Client: The target is phosphoribosylglycinamide formyltransferase from Dictyostelium discoideum: MTFNICVLISGNGTNLQAIIDAIESKYLNVCIKVVISNKETAYGLERAKKASIETRVFSLQKYLKQDPINNTRSTYGLELAKIIREYSSIDLIVLAGWMIILPATFLKEFTDNKPTIDIINLHPALPGQYPGAHAIERAFNDFKENKIKHSGIMIHKVIEEVDAGEVILTKEIPILPTDTLESLEERFHQQEHKSLVESIKLLSTK

The starting minibinder is: LSSFERQEKAELEEFLRDLQEELADKEKVFAAQKDGLSKAKQREVRNDIASVKAMIAKLQNQLAAFQ

Structure prediction before any mutation:
Amino acid sequence: MTFNICVLISGNGTNLQAIIDAIESKYLNVCIKVVISNKETAYGLERAKKASIETRVFSLQKYLKQDPINNTRSTYGLELAKIIREYSSIDLIVLAGWMIILPATFLKEFTDNKPTIDIINLHPALPGQYPGAHAIERAFNDFKENKIKHSGIMIHKVIEEVDAGEVILTKEIPILPTDTLESLEERFHQQEHKSLVESIKLLSTK
Amino acid sequence: LSSFERQEKAELEEFLRDLQEELADKEKVFAAQKDGLSKAKQREVRNDIASVKAMIAKLQNQLAAFQ
């Protein structure tokens, strides 16, 4: 029995590539059933196609423009959930650089209707720290002011409250006195790929 | 501005333009179709428009911080 995932992207797809590479090396025993992008121009779509993975595009902007009266972020969420439900046996939804806040209508489809499907996200902060945008930069500034000594990454289940769901995995990331913001962000991005792959491995082997 | 701050600003500016276009489309179509909609539907559309306006205001405040 294969563990099946759906991956949501908005851009370059480096996290998606890390998942693909881990599958090809047999480190992960999972199948990516579909990659869905909200942007036609996302390079992650090309990464999926090169790996012979099915792709779908569902642009929020195009959807809203088609019927400004009836199409909302709420109805977008319902339609996105229907697209995912077209694929049988999805075990996990992975946000891998997905840049749209998922509306409650989307989240409720996978919590309130069977089969339920967990949704996971990566946040570049430890639990309880730096919710929302610019978490790495905020941690960097706090380090420079001697307020913290390290930061980290968490992989968590997505719920309606931003960055507040069940924690799957954390990884502490040191901040060095010699760091620039760029060097710290590079250290984060390398660990993000590894941490996301490890989280999928943990969930796929339960 | 740093390279990350320039990219962040450009992303927020693009998002703001998208929201402003969305708002304009919704207001234009709502004004044209309002009399044909139920009162419940009119309330739904007004709430949606108000939500988009709130997002625009939040982004405008964030962008002001880059001056």

Consultant: All structures and binding effects here come from computation, not measurement.

Client: In the first trial, does Ser3Asn/Glu8Ser/Phe30Tyr/Asp48His make the binder attach better?

Consultant: No, it is predicted to attach less well, so the start remains our template, the best design so far. Binder position 8 loses its hydrogen bond to target His134. The binder also shifts: its Asn3 meets target Leu95, Trp98 and Ile100, while its Phe4 leaves target Glu182 and Glu185. No single edit can be blamed.

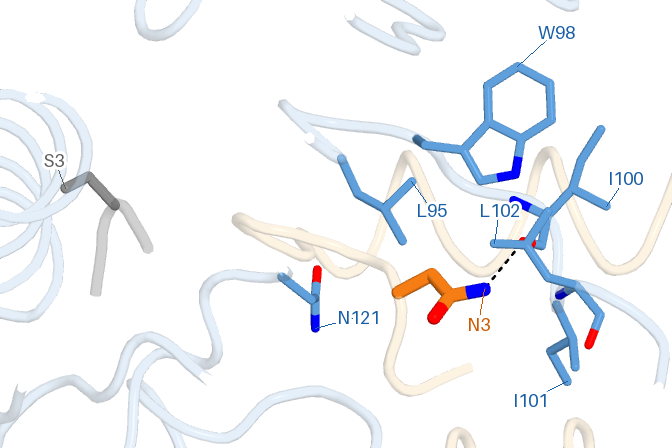
Ser3Asn near target Leu95, Trp98 and Ile100, with the old binder overlaid on the new pose, the old side chain gray, the new orange and target residues blue. Each close-up shows one of several predicted models, with close polar atoms joined by dashes; the text goes by what most predictions agree on, which may be fewer bonds.

Client: How does Glu22Tyr/Val29Asp/Asp48Leu compare with the template in affinity?

Consultant: It is predicted to fall far short. No reliable pose emerges, so the new contacts are unknown. Removing binder Glu22's salt bridge to target Arg73 may hurt, as may placing a charge beside the target's nonpolar Pro68 and Ile69.

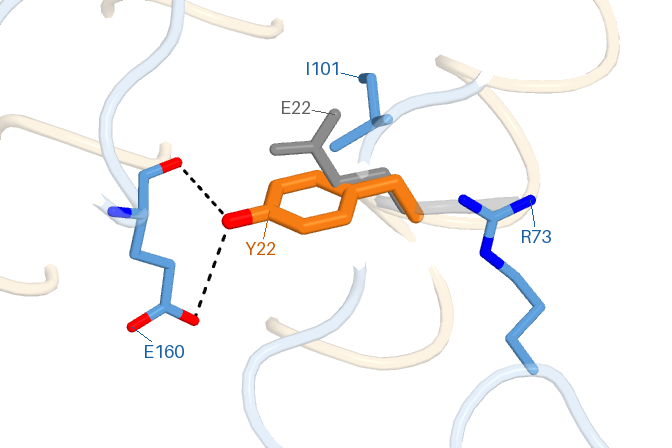
Glu22Tyr with target Arg73, Ile101 and Glu160, the old binder overlaid on the new pose.

Client: Does Val29Ala reduce the binder's hold?

Consultant: No, the predicted hold becomes firmer, and this becomes the template. In the binder's first helix, alanine rests against target Pro68 and Ile69 just as valine does. A smaller side chain may fit this loop more easily, though the contacts alone don't explain the gain.

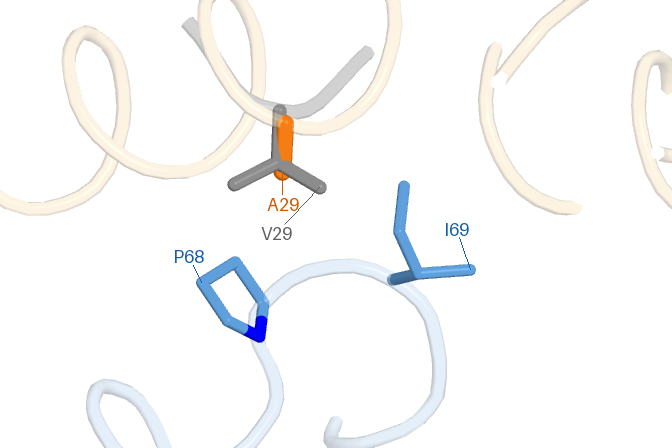
Val29Ala beside target Pro68 and Ile69.

Client: With Ser2Thr/Glu5Gln/Phe15Leu, is binding tightened or loosened?

Consultant: Tightened, by the look of the predictions, and all three edits carry forward. Binder positions 2 and 5 previously lack steady contacts. Now Thr2 lies against target Leu181, Glu182 and Glu185, hydrogen bonding to the last, and Gln5 hydrogen bonds to target Glu137. Neutral hydrogen bond donors plausibly suit this acidic surface, though neither is tested alone. Binder position 15 loses a marginal contact with target Arg73.

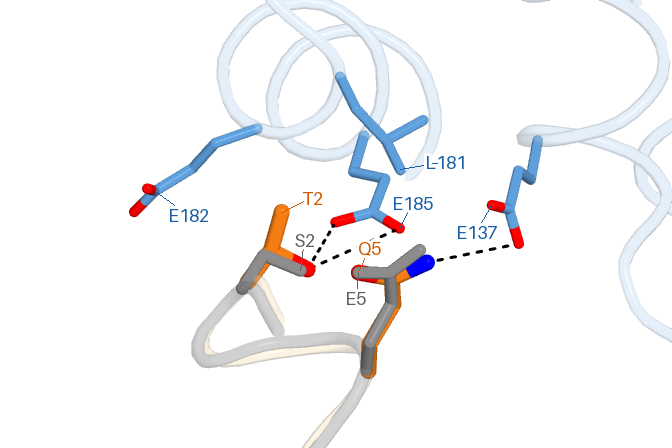
Ser2Thr/Glu5Gln with target Glu137, Leu181, Glu182 and Glu185, the old binder overlaid on the new pose.

Client: After Gln5Leu/Lys39Pro/Met55Leu, does the binder attach better?

Consultant: No, it is predicted to attach about as before, and the template stays. The pose moves, and binder position 5 trades its hydrogen bond to target Glu137 for the target's hydrophobic stretch from Trp98 to Ile101. That packing may offset the contacts binder Thr2 loses around target Glu185.

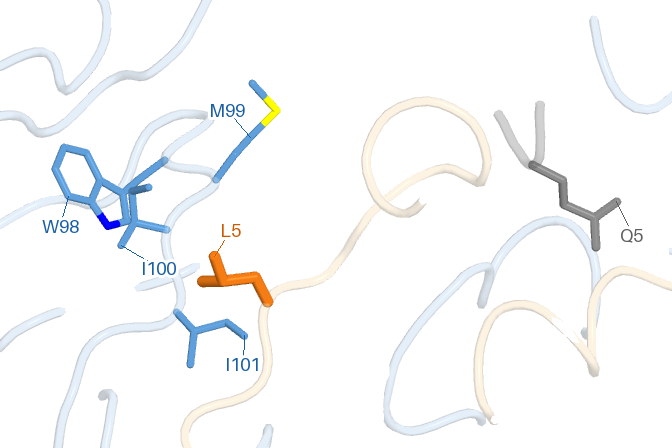
Gln5Leu with target Trp98, Met99, Ile100 and Ile101, the old binder overlaid on the new pose.

Client: How does Glu8Leu/Asp18Asn/Glu21Gln/Lys26Tyr compare with the template?

Consultant: Its computed affinity falls far short. Binder position 21 loses its salt bridge to target Lys65. Binder Tyr26 leans on target Pro68 and Ile69, but lacks lysine's hydrogen bonds to the target backbone at Pro68 and Asn71. These lost polar links are plausible causes.

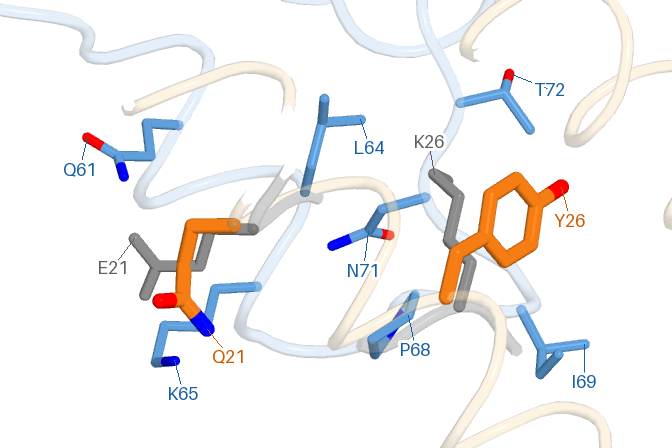
Glu21Gln/Lys26Tyr with target Lys65, Pro68, Ile69 and Asn71.

Client: Does Phe4Tyr/Glu22Gln/Asp25Asn/Phe30Tyr reduce the hold?

Consultant: No, the modelled hold is essentially unaffected, so the template stands. Binder positions 22 and 25 give up salt bridges to target Arg73 and Lys65. Perhaps in compensation, binder Gln22 hydrogen bonds to target Gln61 and Arg73, and binder Tyr4 to target Glu186.

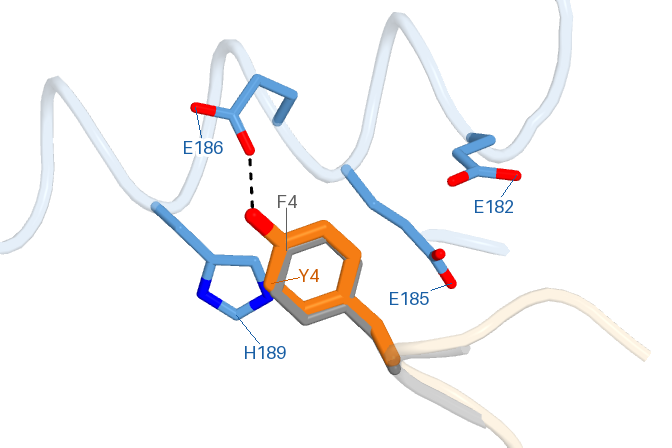
Phe4Tyr among target Glu182, Glu185, Glu186 and His189.

Client: Does Glu22Tyr/Asp25Gln/Val52Gln tighten or loosen binding?

Consultant: It loosens it greatly, in the prediction. The same two salt bridges go, but binder Tyr22 bonds to the backbone of target Asn71 instead of engaging Arg73. Binder Ala29, Val45 and Met55 also lose packing, suggesting that the larger side chains disturb the surrounding fit.

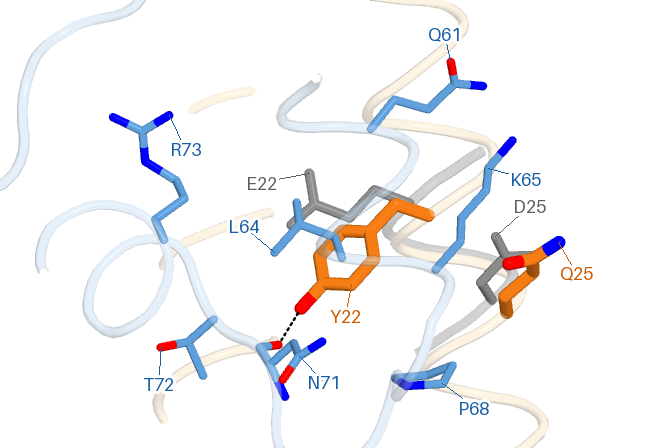
Glu22Tyr/Asp25Gln with target Leu64, Lys65, Asn71 and Arg73.

Client: Does the binder attach better after Thr2His/Glu22Trp/Leu37Trp?

Consultant: No, it is expected to attach far less well, and its placement is too uncertain to read contacts from. In the template, these positions touch target Glu185, Arg73 and Ile69 respectively. Bulky rings may not fit at one or more of them.

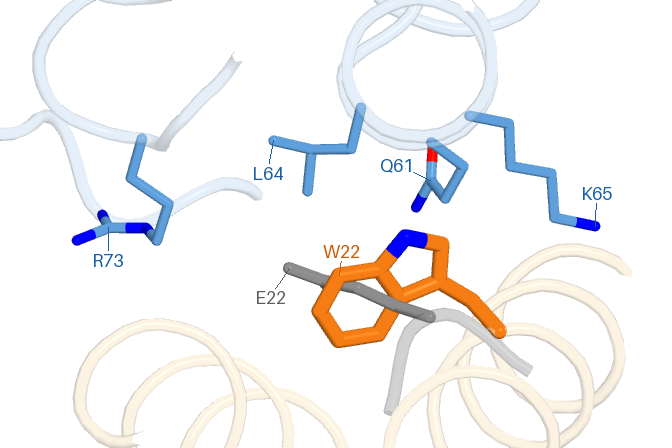
Glu22Trp with target Gln61, Leu64, Lys65 and Arg73.

Client: How does Glu11Asn compare in affinity?

Consultant: It is predicted to match the template closely and is not kept. Binder Asn11 settles against target Met99, which glutamate only grazes, and binder Asp18 gains a salt bridge to target Lys39. The binder's second helix loses packing at target Ala133 and His134, possibly cancelling those gains.

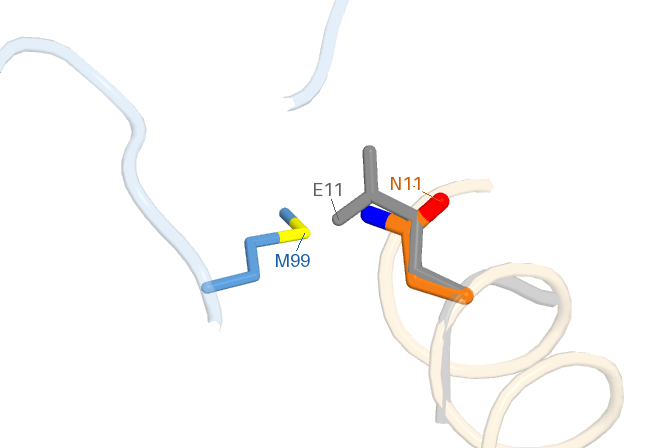
Glu11Asn beside target Met99.

Client: Does Ser3Asn/Asp25Gln/Lys41Ser/Met55Asp weaken the hold?

Consultant: Yes, the predicted hold is sharply reduced. Binder Asp55 forms a salt bridge with target Arg73, but binder Glu22 loses its own. Binder position 25 also loses its bridge to target Lys65, and position 41 its hydrogen bond to target Asn70. The new charge pair apparently cannot repay these losses.

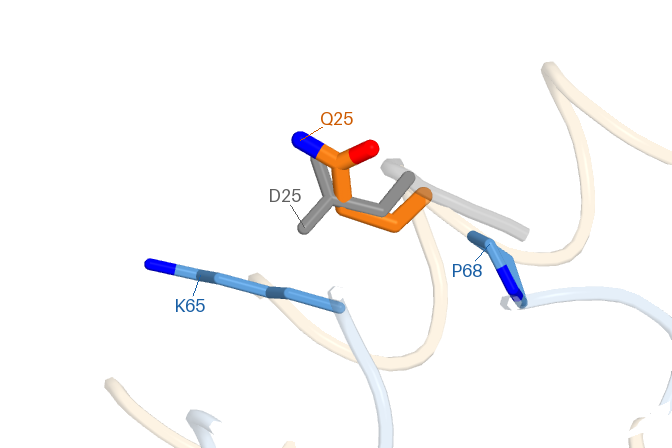
Asp25Gln with target Lys65 and Pro68.

Client: With Phe4Tyr/Asp25Asn/Asp48Asn/Met55Leu, is binding tightened or loosened?

Consultant: Seemingly neither, as modelled, so the template is unchanged. Each replacement keeps its predecessor's packing partners, probably because their sizes are similar. Binder Asn25 again stays against target Pro68 without bridging to Lys65, suggesting that this bridge is dispensable.

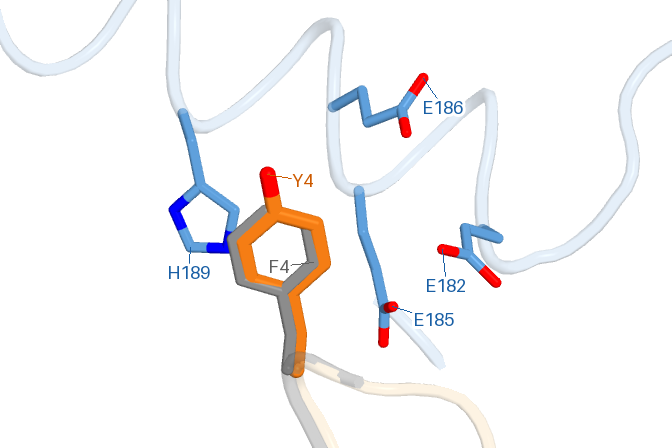
Phe4Tyr with target Glu182, Glu185, Glu186 and His189.

Client: Does Lys41Gln/Asp48Ser/Phe66Tyr make the binder attach better?

Consultant: No, it is predicted to attach less well. Positions 41 and 48, on the binder's second helix, let go of target loop residues Asn70 and Thr72. Binder Tyr66 adds a hydrogen bond to target His134, seemingly too little to compensate.

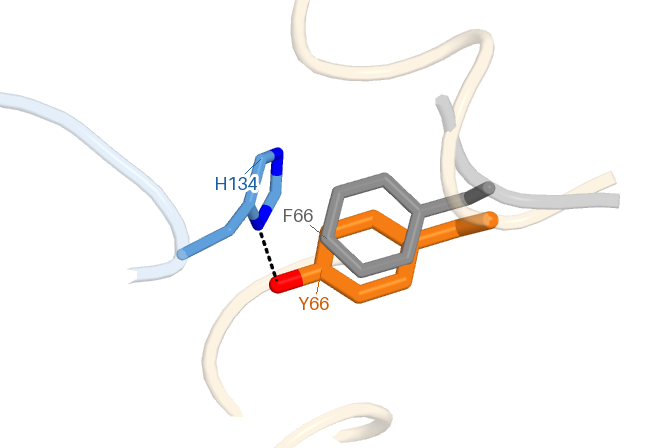
Phe66Tyr beside target His134.

Client: How does Phe4His/Glu21Tyr/Lys26Met/Asp48Ser compare with the template?

Consultant: It falls short in predicted affinity. Binder His4 gains a hydrogen bond to target Glu186, but the other edits remove the salt bridge to target Lys65, the bonds to the target backbone at Pro68 and Asn71, and the contact with target Thr72. Methionine cannot donate hydrogen bonds as lysine does, which may contribute.

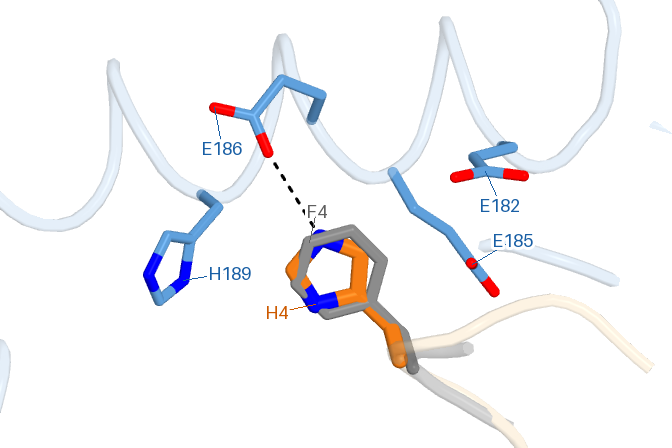
Phe4His among target Glu182, Glu185, Glu186 and His189.

Client: Does Ser3Pro/Leu19Asp/Met55Leu/Ala65Gly reduce the hold?

Consultant: No, the computed hold becomes firmer, and these edits join the template. Binder Asp19 forms a salt bridge with target Arg73, which Leu19 only brushes. Binder Glu22 keeps its own bridge, and Leu55 preserves methionine's packing against that arginine. Binder Pro3 sits more fully against target Glu182, while binder Gly65 has less contact with target His134. The added bridge may help, but no trial isolates it.

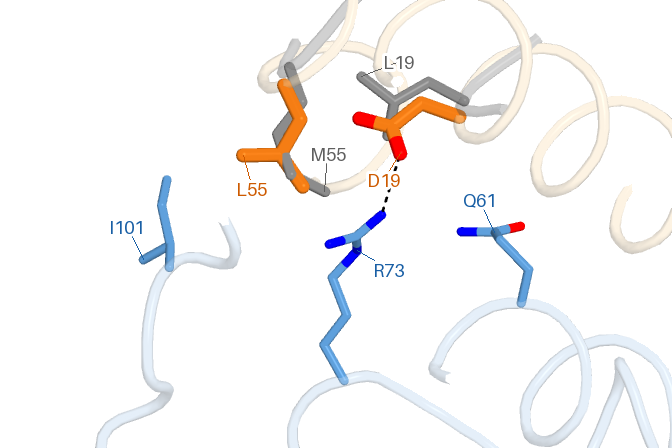
Leu19Asp/Met55Leu with target Gln61, Arg73 and Ile101.

Client: Which design is best overall?

Consultant: The one carrying Ser2Thr/Ser3Pro/Glu5Gln/Phe15Leu/Leu19Asp/Val29Ala/Met55Leu/Ala65Gly, predicted to bind far better than the start: LTPFQRQEKAELEELLRDDQEELADKEKAFAAQKDGLSKAKQREVRNDIASVKALIAKLQNQLAGFQ

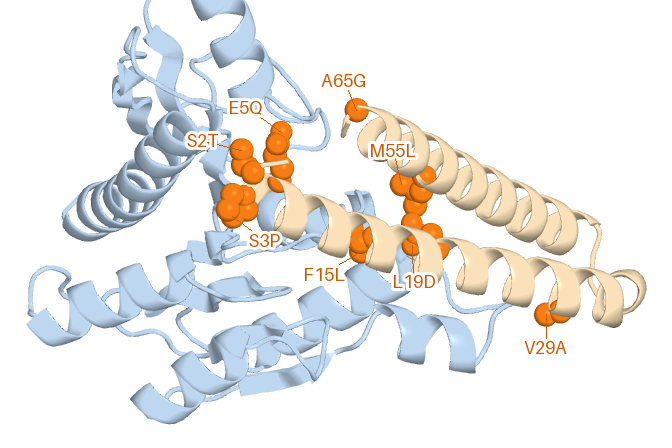
The final complex, with the target pale blue, the binder pale orange and side chains that differ from the start as orange spheres.

Client: What does this target want from a binder?

Consultant: The predictions favor acidic binder residues at 19 and 22 facing target Arg73, with leucine or methionine at 55 alongside, and glutamate at 21 facing target Lys65. Along the target's loop from Pro68 to Thr72, they favor a small binder Ala29, hydrogen bonds from binder Lys26 and Lys41, and aspartate or asparagine at binder positions 25 and 48. Against the target's acidic helices, they favor neutral binder residues: Thr2, Pro3, Gln5, and phenylalanine or tyrosine at 4.

They argue against aromatic rings at binder position 22, glutamine at 25, and giving up the polar contacts of 21, 26 or 41. Most of this evidence comes from combined edits, so the role of each position remains an inference.